The target is an HAD family hydrolase, with this sequence: MAILISFDIDGTLEVGDPPGVLTLDMMRSAQDKGCWIGSCSDRTLSGQRDLWEHHDIRVDFVAAKPMLREIMSRFKADGYYHIGDREDLDKRYALDAGFEFLWPHEAILMPWFLSDDNPERP

The starting antibody Fv, numbered sequentially along each chain, is: VH: QVQLVQSGAEVKKPGSSVKVSCKASGGSFSRSLFSWVRQAPGQGLEYLGEVVPLKDITNYNKKFKGRVTITADKSTSTAYMELSSLRSEDTAVYYCARSIVVGWNPLDHFPYWGQGTMVTVSS VL: DVVMTQSPLSLPVTLGQPASISCRSSQSLLSSNGNSDLNWFQQRPGQSPRRLIYKGSNRASGVPDRFSGSGSGTDFTLKISRVEAEDVGVYYCMQRYSHPPTFGQGTKLEIK

Every structure and every effect on binding described here is computed rather than measured.

## Heavy-chain V52D

What happens when V52D puts an acid into heavy-chain CDR-H2? The substitution is predicted to be strongly deleterious, so the starting design remains the parent sequence. Heavy-chain Val52 rests against target His105 and Leu109, whereas the Asp52 design cannot be placed reliably on the target. Burying a charge beside a leucine is probably too costly.

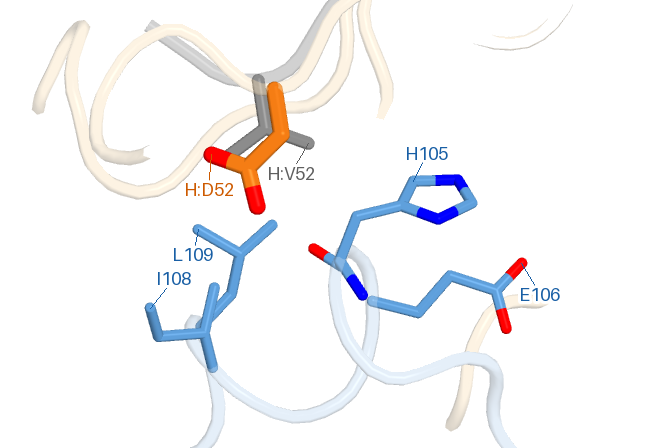
Heavy-chain V52D is laid onto the parent's pose, with the old side chain gray, the new one orange, and target His105, Glu106, Ile108 and Leu109 blue. The close-ups each come from a single predicted structure, whose polar contacts are dashed; the discussion ignores those that don't recur across predictions.

## Light-chain Y97W

How does a larger ring fare in light-chain CDR-L3? Y97W comes out ahead in the prediction and enters the parent sequence. Light-chain Tyr97 lies against target Leu95 and hydrogen-bonds through its backbone to target Lys91. Trp97 keeps both interactions and also packs against target Glu87, Lys91 and Arg92. The broader ring plausibly covers the nonpolar stems of these charged side chains, outweighing the contacts that light-chain Ser31 and Ser32 lose with target Leu95.

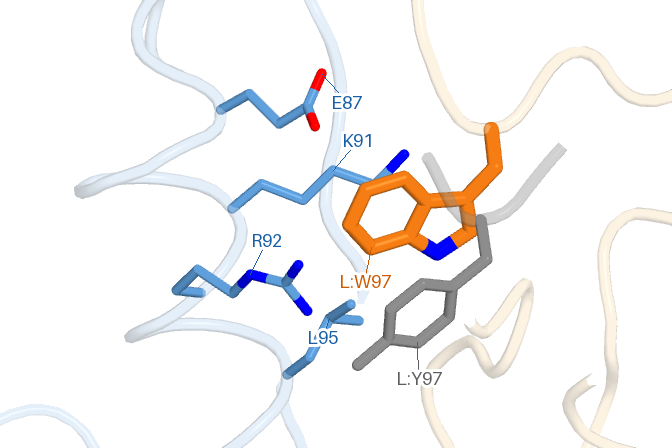
Light-chain Y97W is shown with target Glu87, Lys91, Arg92 and Leu95.

## Light-chain H99N

Can an amide stand in for a nearby histidine, as in light-chain H99N? This design is a poorer predicted binder. His99 only grazes target Glu87, and Asn99 only grazes target Glu87 and Trp103, so the local contacts explain little. Farther away, heavy-chain Pro106 loses its packing against target Leu102, which may contribute.

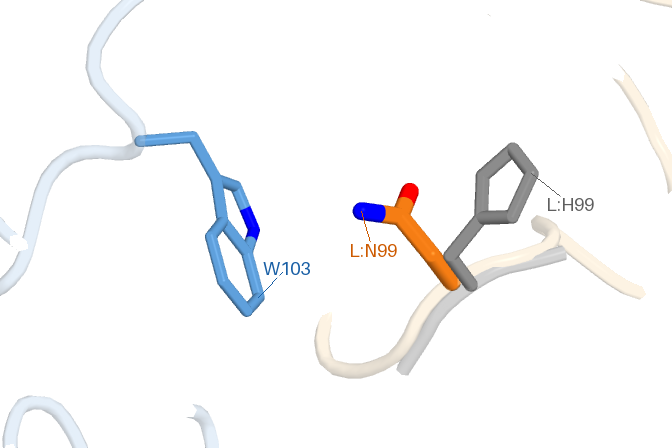
Light-chain H99N is shown beside target Trp103.

## Heavy-chain R31K/light-chain H99N

What about the pair heavy-chain R31K/light-chain H99N? The modelled interaction gets weaker. In CDR-H1, Arg31 hydrogen-bonds to the backbone of target Ile108, Leu109 and Met110 and lies against Leu109 and Leu114. Lys31 retains only the Leu114 contact, suggesting that charge alone cannot replace arginine's spread of hydrogen-bond donors. However, H99N is already unfavorable by itself, so we cannot assign the loss to lysine.

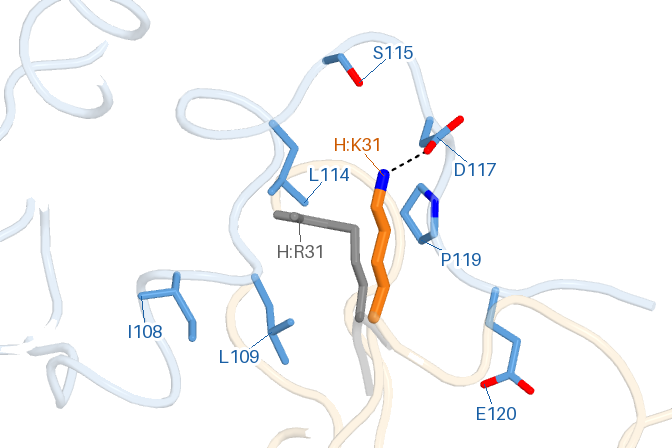
Heavy-chain R31K is shown with target residues including Ile108, Leu109, Leu114 and Glu120.

## Heavy-chain I57K

Does CDR-H2 accommodate a positive charge through heavy-chain I57K? The design comes out far behind in the prediction. Ile57 sits against target Val21, His105 and Ile108, and Lys57 loses the Ile108 contact. Light-chain Trp97 also parts from target Glu87. A branched hydrocarbon seems to suit this largely nonpolar patch much better than a flexible, charged side chain.

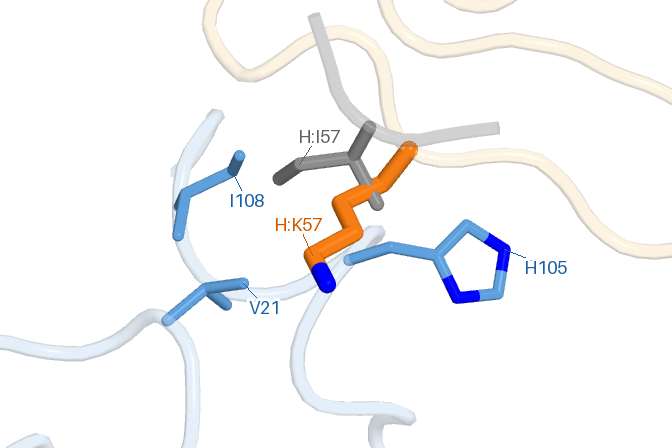
Heavy-chain I57K is shown with target Val21, His105 and Ile108.

## Heavy-chain V52T

What if heavy-chain V52T keeps valine's shape but exchanges a methyl for a hydroxyl? The substitution is predicted to be deleterious. Both residues contact target Leu109, so the likely cost is removing a hydroxyl from water without giving it a partner. Together with the aspartate result, this suggests that the position needs a nonpolar side chain.

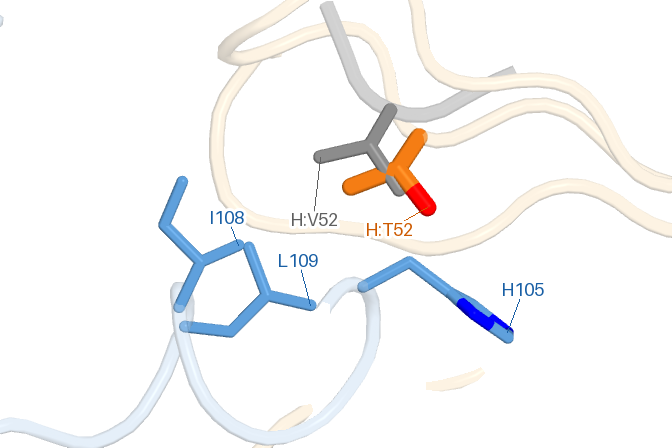
Heavy-chain V52T is shown with target His105, Ile108 and Leu109.

## Light-chain W97F

How does phenylalanine compare with tryptophan in light-chain W97F? It makes a poorer predicted binder, and Trp97 stays. Phe97 preserves the backbone hydrogen bond to target Lys91 and the packing against Lys91 and Leu95, but no longer reaches target Glu87 or Arg92. Tyrosine misses these too, which points to the reach of the fused ring as the useful feature.

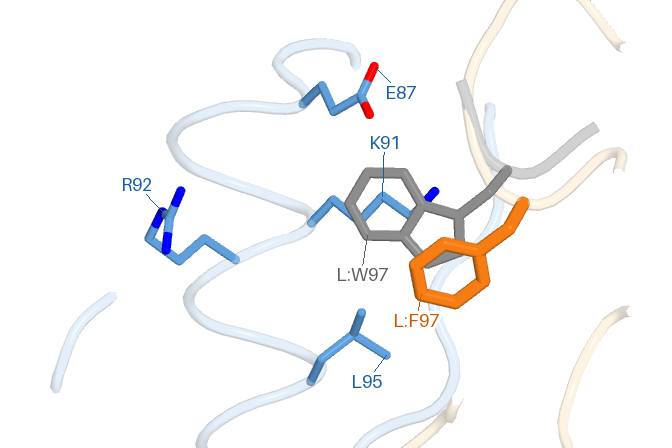
Light-chain W97F is shown with target Glu87, Lys91, Arg92 and Leu95.

## Light-chain S31T

What does the added methyl of light-chain S31T do in CDR-L1? The modelled interaction gets stronger, and the substitution joins Y97W in the parent sequence. Serine and threonine both merely brush target Leu95. Elsewhere, heavy-chain Trp104 regains contact with target Lys33, but that also happens in some less favorable designs, so the contacts leave this gain unexplained.

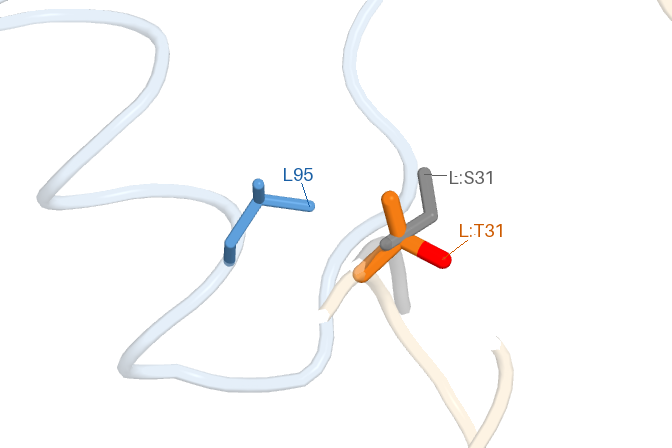
Light-chain S31T is shown beside target Leu95.

## Heavy-chain L33I

Does moving a side-chain branch matter, as heavy-chain L33I does in CDR-H1? The design falls behind in the prediction. Leu33 lightly touches target His105, Glu106 and Leu109, while Ile33 settles more closely against Leu109. Closer packing does not explain a loss, though branching next to the backbone may suit this loop less well.

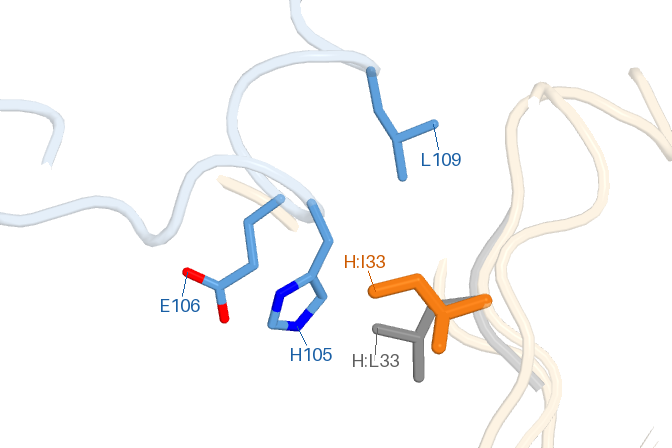
Heavy-chain L33I is shown with target His105, Glu106 and Leu109.

## Light-chain H99K

And if light-chain H99K places lysine in CDR-L3? The substitution is predicted to be neutral and is not carried forward. Lys99 exchanges histidine's glancing contact with target Glu87 for packing against target Trp103, while heavy-chain Ser28 and Ser30 gain hydrogen bonds to target Glu120. Such bonds may do little more than replace those made with water.

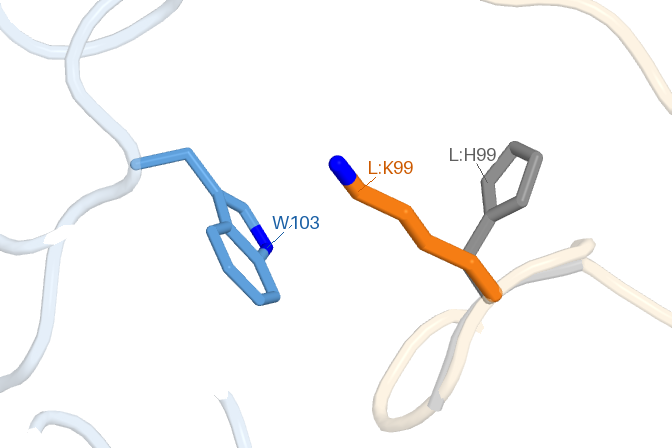
Light-chain H99K is shown beside target Trp103.

## Heavy-chain L33I/light-chain H99K

How do heavy-chain L33I/light-chain H99K behave together? The combination is a poorer predicted binder. Ile33 again meets target Leu109 and Lys99 meets target Trp103, but heavy-chain Pro106 loses target Tyr81, and light-chain Ser32 loses target Glu100. The single substitutions point to L33I as the likelier cause.

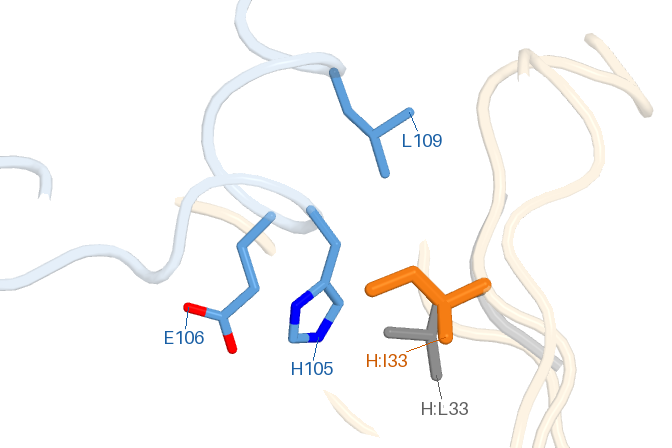
Heavy-chain L33I, from the paired design, is shown with target His105, Glu106 and Leu109.

## Heavy-chain L107H

What follows when heavy-chain L107H brings a polar ring into CDR-H3? The modelled interaction gets much weaker. Leu107 packs against target Glu106, whereas His107 only skims target Leu102 and Glu106. Heavy-chain Arg31 also loses its packing with target Leu109 and its hydrogen bond to the Met110 backbone. Even beside an acid, leucine's fit appears to matter more than histidine's polarity.

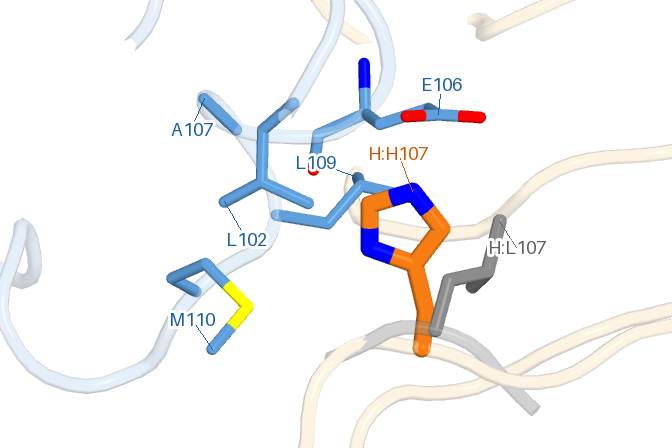
Heavy-chain L107H is shown with target Leu102, Glu106, Ala107, Leu109 and Met110.

## Light-chain T31L

What does more hydrocarbon do in CDR-L1, through light-chain T31L? The design comes out about level in the prediction, so the parent sequence keeps threonine. Leu31 turns a faint contact with target Leu95 into real packing, while light-chain Ser32 shifts from target Glu100 to Gly98. These changes may offset one another.

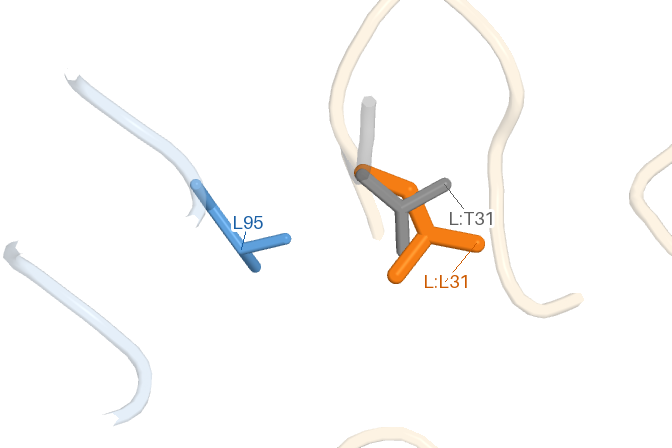
Light-chain T31L is shown beside target Leu95.

## Light-chain S98L

Can leucine replace a small polar residue in CDR-L3, as in light-chain S98L? The result is a far poorer predicted binder. Ser98 hydrogen-bonds to target Glu87, and with Leu98 no dependable arrangement of the complex emerges. Presumably, removing the hydroxyl and crowding a carboxylate with hydrocarbon both carry a cost.

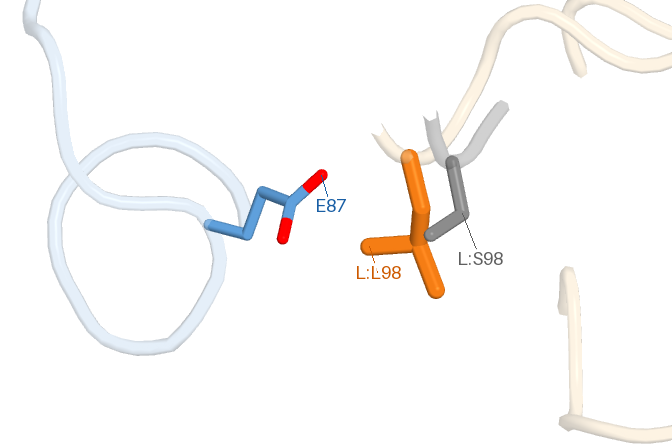
Light-chain S98L is shown beside target Glu87.

## Heavy-chain N105G

What happens when heavy-chain N105G removes a side chain from CDR-H3? The substitution is predicted to be deleterious. Neither residue makes more than marginal contact with target Met110, yet heavy-chain Arg31 loses hydrogen bonds to the backbone of target Ile108 and Met110, along with its Leu109 packing. Glycine may loosen the loop and disturb its neighbors.

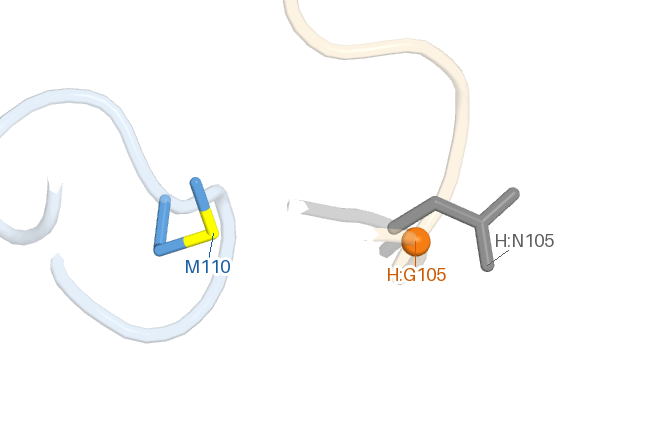
Heavy-chain N105G is shown beside target Met110.

## Light-chain S32G/R96H

What comes of changing CDR-L1 and CDR-L3 together with light-chain S32G/R96H? The pair is predicted to be beneficial and enters the parent sequence. Ser32 rests against target Glu100, whereas Gly32 only brushes target Leu95, Gly98 and Phe99. Arg96 forms a salt bridge with target Glu106, whereas His96 has no consistent target partner. These lost contacts do not explain the gain. The loops may sit more comfortably, but neither substitution is tested alone, so neither can take the credit.

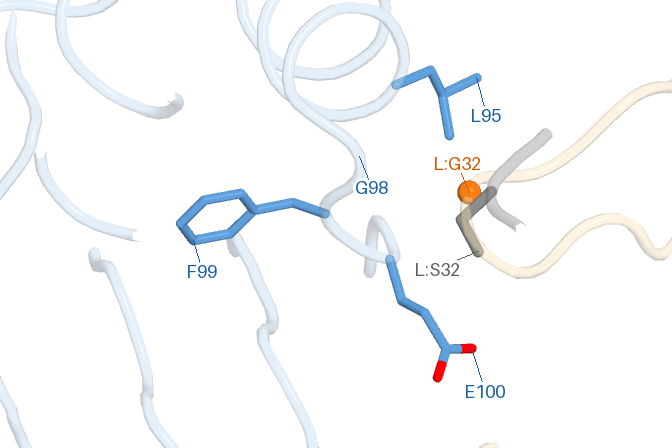
Light-chain S32G is shown with target Leu95, Gly98, Phe99 and Glu100.

## What the target wants

The best design of the series carries light-chain S31T/S32G/R96H/Y97W with an unchanged heavy chain. It is a far better predicted binder than the start, and its interface is modelled with confidence.

Its sequence is: VH: QVQLVQSGAEVKKPGSSVKVSCKASGGSFSRSLFSWVRQAPGQGLEYLGEVVPLKDITNYNKKFKGRVTITADKSTSTAYMELSSLRSEDTAVYYCARSIVVGWNPLDHFPYWGQGTMVTVSS VL: DVVMTQSPLSLPVTLGQPASISCRSSQSLLTGNGNSDLNWFQQRPGQSPRRLIYKGSNRASGVPDRFSGSGSGTDFTLKISRVEAEDVGVYYCMQHWSHPPTFGQGTKLEIK

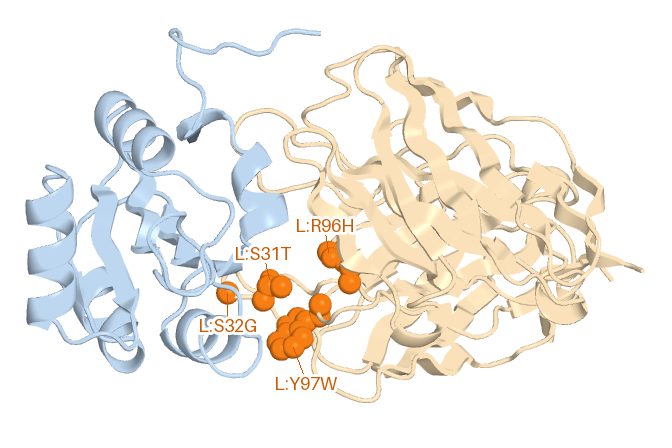
The whole final complex is shown with the target pale blue, the binder pale orange, and the side chains that differ from the start as orange spheres.

So what should a binder offer this surface? The predictions favor nonpolar side chains at heavy-chain Val52 and Ile57, facing the patch formed by target Val21, His105, Ile108 and Leu109. They also favor leucine at heavy-chain positions 33 and 107 and asparagine over glycine at 105. Heavy-chain Arg31 supplies hydrogen bonds to the target backbone, although its contribution is not isolated.

On the light chain, they favor a broad aromatic ring at Trp97, against target Lys91, Arg92 and Leu95, and a small hydrogen-bond donor at Ser98, facing target Glu87. Light-chain position 31 accepts threonine or leucine, position 99 accepts histidine or lysine, and Gly32 and His96 are supported only as a pair.

The predictions argue most strongly against charges in the nonpolar CDR-H2 patch, histidine at heavy-chain position 107, and bulky hydrocarbon in place of light-chain Ser98.